The target is a probable chorismate pyruvate-lyase from Rheinheimera.

Target sequence: MIDVDMAPIWQANWSEHKPEGITPIWLDWLLEAGSLTARLQRTGRAFSLHLVRQQDIELPAFLQQRWQTRHGLLREVVLLLDQQPCIYAQSFLPDHTVLALQPLAMLGAVPLGHYIFTQPELSRSTIEIAEFAEGLQLPGLGVLPQLWGRRSYFTLSQHELLVQELYLPALTEFI

Starting binder: SEEEDQKLFKAAEELYDLALELGETPREVYEIRKKIREETEDEEEFLEVLLKEIKKYKRKLKKR

Folding the sequences together gives this model.
């Protein structure tokens, strides 16, 4: 299956360096080395996950080049606290990761972090941060203000995936 | 719960291993589980169907 019209391809200026203008508490959240899902749950608020979509896609060009494969799986979820959207997460899995680590492709409403952070052979690239200017639109969320996002590549037993996360305005109420 | 999620992962991995032992390809297993995922409403129902499929595969292996 070929998907030529993607959910937003987040082509921000991703960087390993601390961005200017970020507060320490936001930086601490963006650089969370463990499970972001677990961190959200530790706030003590009612956690929930909404599956926006999960579908076979033609990968964005930069991922086709990185993984030397044309197709993969797109998964997008919203993580909520007290029914307020806090994180919009986008995961890309190349076909070989999908076929080798099939629980990742079948998560439904199960948080990705419940699987990957229990795996003994997990490694993670340096977390990159980006600023997204006001005006981004996401499904069901309307037009958004300036946001911070992060991305990193996870590797499980030689199989890589990309996770990109936008930190939504409601998260301010819980930090 | 995370414990319930781990049961789901274990079942999915067990089904995958059994199917490969019976000669199915990783792609074939993926397509079967994708259909099951699409036809079930929640994780509990998905797990129930996975467990039924595991029993079927185990019976097939015994007949070999």

None of these binders was made or assayed, so every structure and binding effect is a prediction.

Problem. The starting binder is the template, the best design so far. What do the swaps K34R and E43D do to it?

Solution. The pair is expected to hurt. In the template, K34 on helix 2 forms a salt bridge with target D56, while E43 on helix 3 hydrogen-bonds to the backbone of target A109 and rests against A109 and V110. The variant has no reliable pose. Both charges survive, so reach or shape may matter, but neither swap can be singled out.

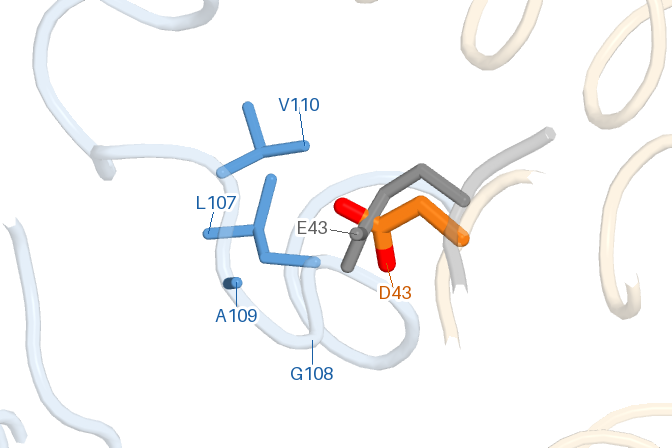
E43D beside target residues L107 to V110, with the old side chain gray, the new one orange and the target's residues blue. Throughout, dashed lines are the polar contacts of just the one model drawn; the text counts only contacts that most of the models share.

Problem. What if K34R is paired with Y16F?

Solution. This variant is less likely to bind, by the model. Y16 on helix 1 lay against target Q102, and K34 paired with target D56. The model cannot place the variant with confidence. K34R is common to both variants so far, which makes it a suspect.

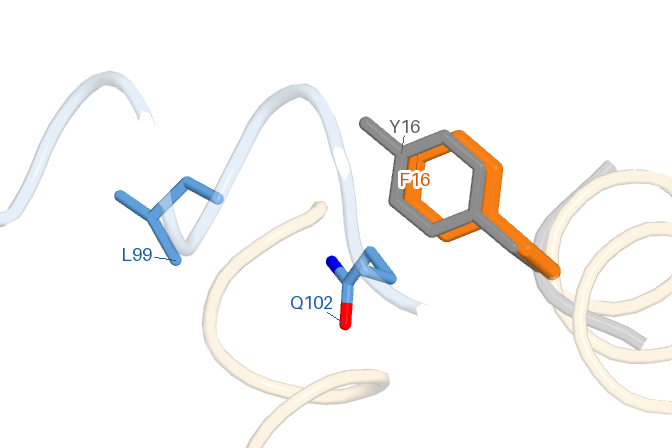
Y16F near target L99 and Q102.

Problem. How does the template respond to D5S with P26A?

Solution. These swaps are expected to hurt badly. D5 on helix 1 touched target V110 and hydrogen-bonded to H114, while P26 on helix 2 made a backbone hydrogen bond to target Q102. No dependable pose emerges. Serine may be too short, or alanine may loosen a backbone that proline held rigid.

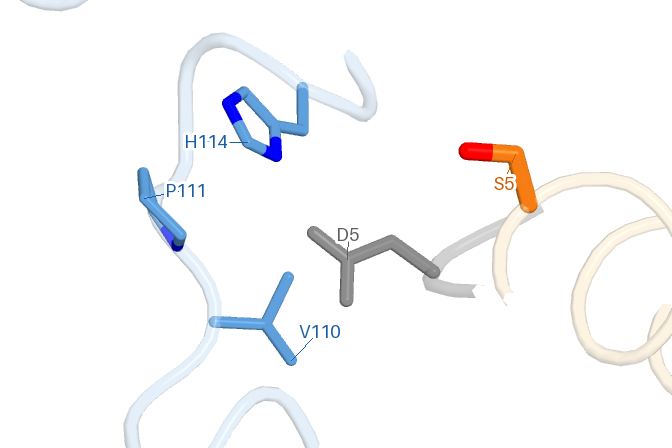
D5S near target V110, P111 and H114, with the variant laid onto the template's pose.

Problem. What follows from enlarging a ring on helix 1 with F9W?

Solution. By the model, binding becomes less likely. F9 nestled among target L107, V110, H114 and Y115. With tryptophan the pose is uncertain, perhaps because the double ring is too bulky for this site.

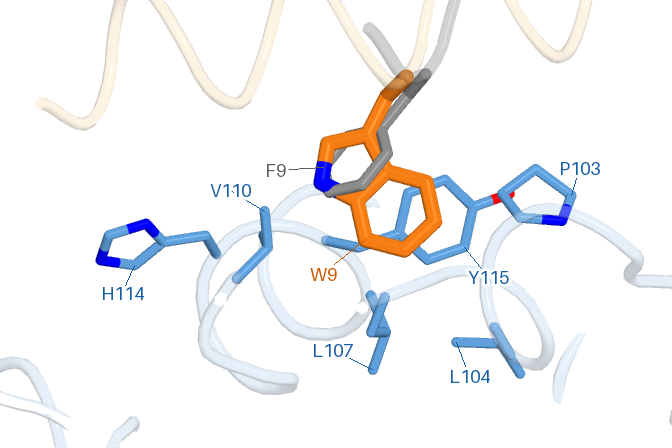
F9W among target P103, L107, V110, H114 and Y115.

Problem. How do P26M and R33L, both on helix 2, fare together?

Solution. They are expected to do considerable harm. P26 bonded through its backbone to target Q102, and R33 hydrogen-bonded to that residue while lying against it and M106. Leucine cannot make the side-chain bond and methionine lacks proline's rigidity, but without a trustworthy pose the cause stays open.

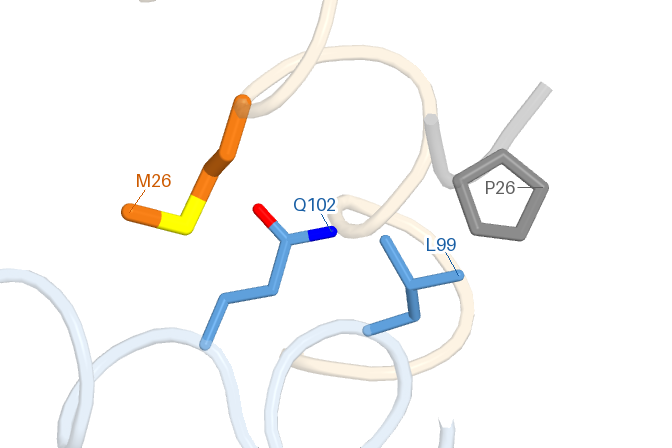
P26M near target L99 and Q102, with the variant overlaid on the template's pose.

Problem. What does Y16F do alone?

Solution. It is expected to make little difference, and the template stays. F16 rests on target Q102 as tyrosine did, although binder E43 no longer leans on target A109. The hydroxyl seems dispensable, which points further toward K34R as the trouble in their earlier pairing.

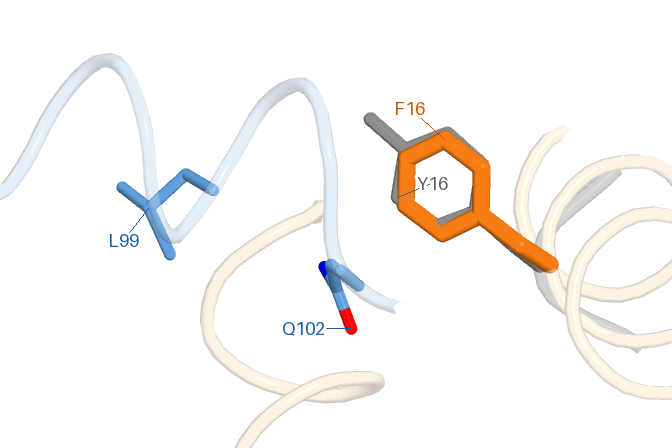
Y16F beside target L99 and Q102.

Problem. What is the effect of D5H with R27Y?

Solution. The variant is far less likely to bind, by the model. D5 hydrogen-bonded to target H114, while R27 on helix 2 formed a salt bridge with target D95 and touched L99. The new pose is unreliable. Tyrosine cannot replace that salt bridge, though D5H may also contribute.

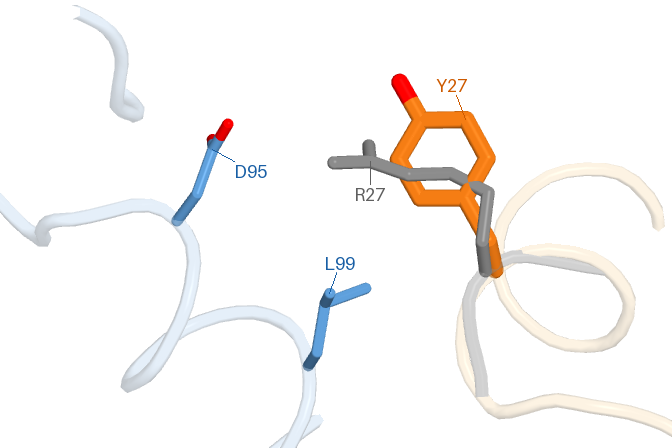
R27Y near target D95 and L99, with the variant superimposed on the template's pose.

Problem. What happens with R33F?

Solution. It is expected to help greatly, and this variant becomes the template. F33 gives up arginine's hydrogen bond to target Q102 but still lies against Q102 and M106. A flat, nonpolar ring plausibly suits the methionine better than a flexible, charged chain. Elsewhere, binder R37 gains a hydrogen bond to the backbone of target M106, and binder Y30 loses touch with target A105.

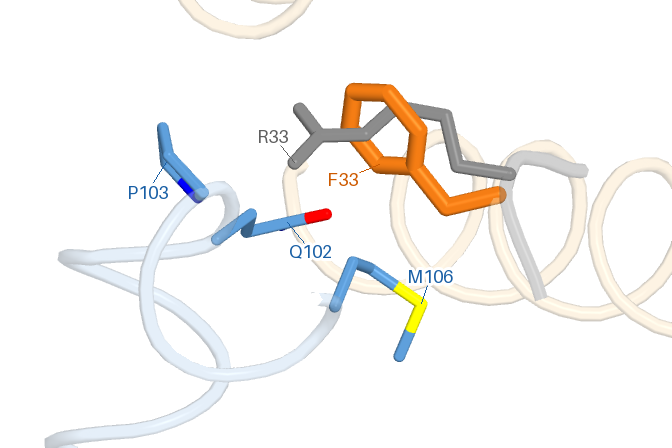
R33F beside target Q102, P103 and M106.

Problem. With F33 in place, what do Q6M and E13K on helix 1 do?

Solution. They are expected to hurt. Q6 hydrogen-bonded to the backbone of target H114, and E13 rested on target P103. M6 and K13 only graze those partners. Either loss could account for the result.

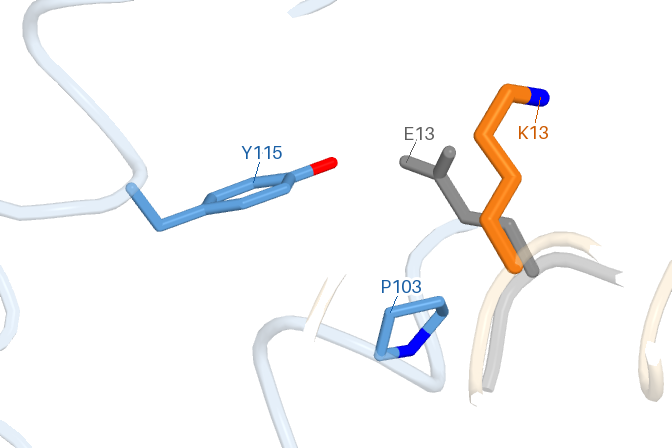
E13K near target P103 and Y115.

Problem. How does E13L fare by itself?

Solution. Binding is less likely, by the model. Leucine sits against target P103 just as glutamate did, so the contacts do not explain the decline.

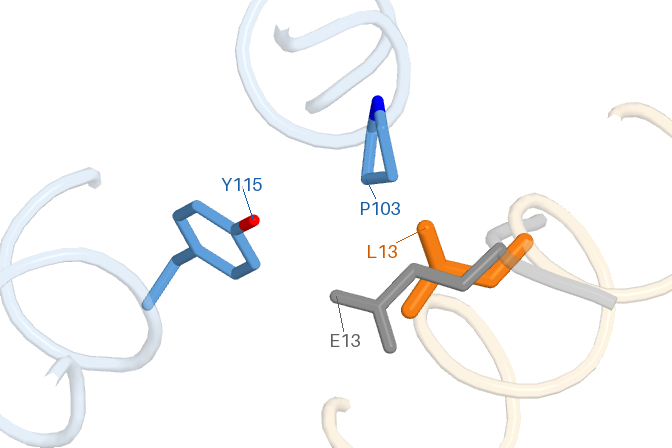
E13L near target P103 and Y115.

Problem. What comes of combining E13G with Y30F?

Solution. The combination is expected to hurt severely. E13 touched target P103. Y30, on helix 2, hydrogen-bonded to target D56, lay against V98, L99 and M106, and made a backbone bond to Q102. The variant finds no convincing pose. Glycine can destabilize a helix, and phenylalanine lacks the hydroxyl that would reach D56, so both are suspects.

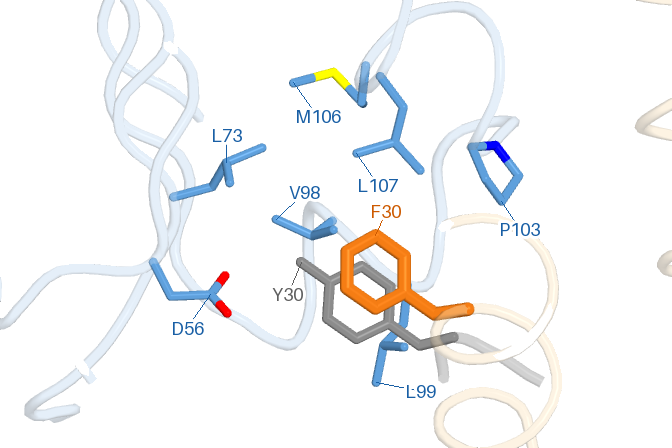
Y30F among target D56, L73, V98, L99 and M106.

Problem. What does F9I change?

Solution. The variant is about as likely to bind, by the model, and is not carried forward. I9 keeps target L107 and Y115 but gives up V110 and H114. Binder R37 gains a bond to the backbone of target L107, while binder E43 leaves target V110. This site appears to tolerate a smaller hydrophobic residue better than a larger one.

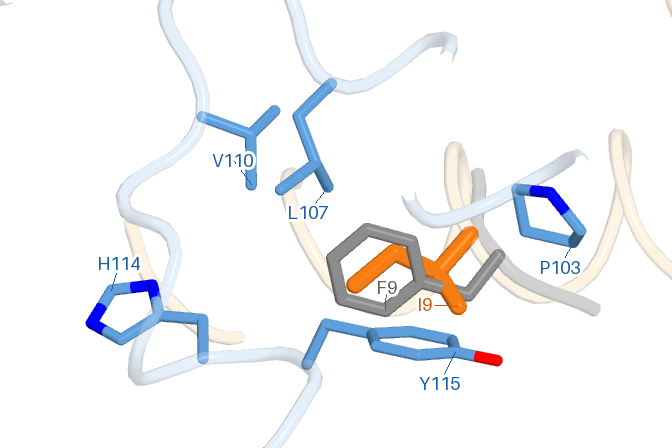
F9I among target P103, L107, V110, H114 and Y115.

Problem. How does the template take P26L with E43L?

Solution. A large setback is expected. P26 bonded to target Q102, and E43 to the backbone of target A109, a bond leucine's side chain cannot make. The pose is again doubtful. Every variant lacking P26 has fared much worse, but each carried a second swap.

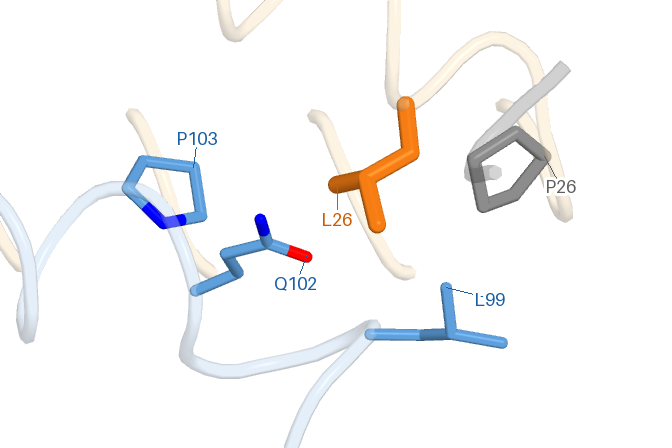
P26L near target L99, Q102 and P103.

Problem. What if Y30F comes with E2A?

Solution. By the model, this variant is much less likely to bind. E2 on helix 1 lay against target H114, which alanine scarcely reaches. F30 keeps its contacts with target V98, L99 and M106 and its backbone bond to Q102, but loses the bond to D56. Both Y30F variants fare badly, suggesting that the hydroxyl matters, though neither isolates it.

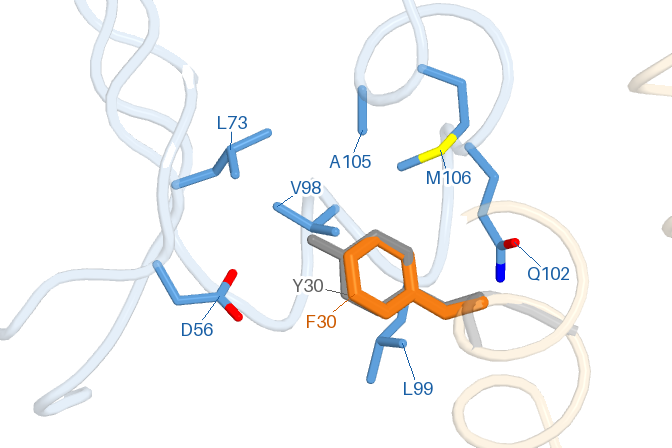
Y30F with target D56, V98, L99, Q102 and M106.

Problem. What does Y16L do?

Solution. It is expected to hurt a great deal. Y16 rested on target Q102, and with leucine no firm pose is found. Since phenylalanine was tolerated, the position probably needs a flat ring against the glutamine.

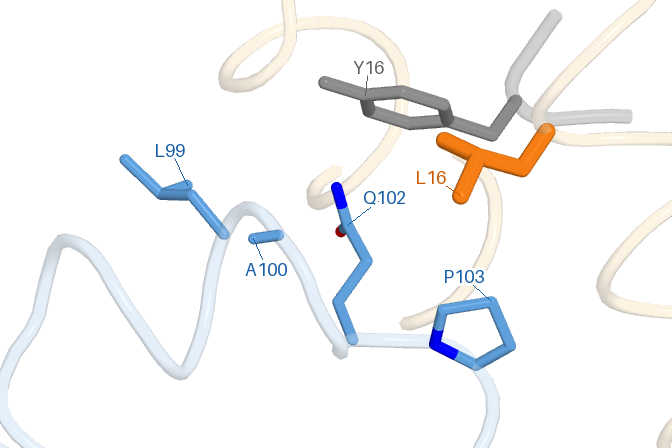
Y16L near target L99, A100, Q102 and P103.

Problem. What is the effect of A12L with Y16F, both on helix 1?

Solution. The variant is far more likely to bind, by the model, and becomes the template. A12 touched only target P103, whereas L12 also reaches M106, and F16 stays on target Q102. Binder Y30 regains target A105, while binder E13 leaves target P103. Y16F alone was neutral on the earlier template, so leucine's added hydrophobic contact is the likelier cause, though A12L was never tried alone.

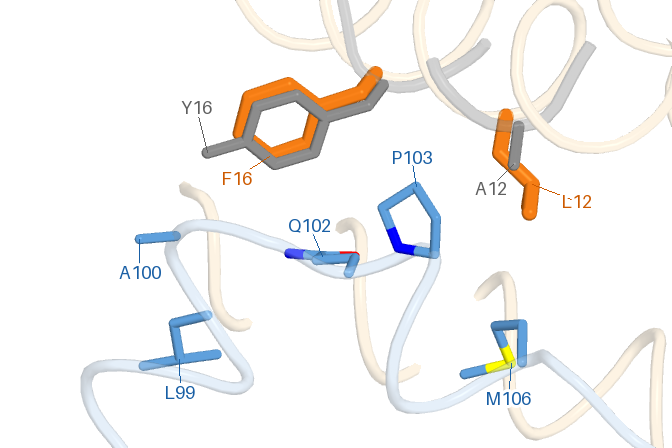
A12L and Y16F beside target L99, Q102, P103 and M106.

That variant is the best overall. It carries A12L, Y16F and R33F, has a confidently modelled interface, and is predicted to be far more likely to bind than the starting binder.

Final binder: SEEEDQKLFKALEELFDLALELGETPREVYEIFKKIREETEDEEEFLEVLLKEIKKYKRKLKKR

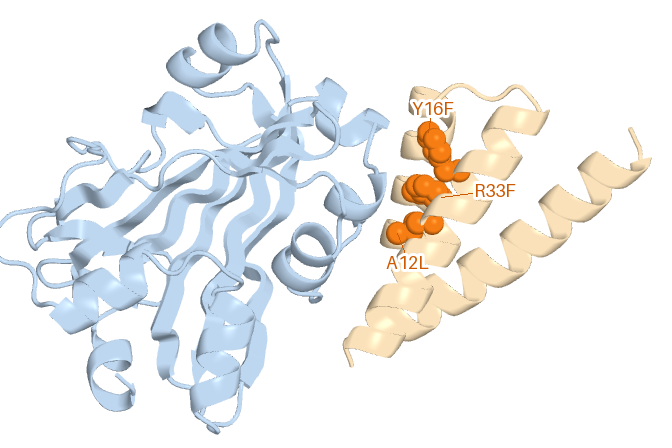
The whole final complex, with the target pale blue, the binder pale orange and the side chains that differ from the start as orange spheres.

The predictions favor nonpolar cover over target Q102, P103 and M106: phenylalanine at binder position 33, an aromatic ring at 16 and probably leucine at 12, with binder F46 also meeting M106. Position 9 suits phenylalanine or isoleucine against target L107 and Y115.

Around this core, they favor keeping the binder's polar links: Y30 and K34 to target D56, R27 to D95, D5 and Q6 to H114, E43 to the A109 backbone, and P26's backbone to Q102. That evidence is weaker, because these positions were only swapped in pairs. The swaps the model most clearly advises against are tryptophan at 9 and leucine at 13 or 16, so added hydrophobicity is expected to help only where its shape and position suit the target.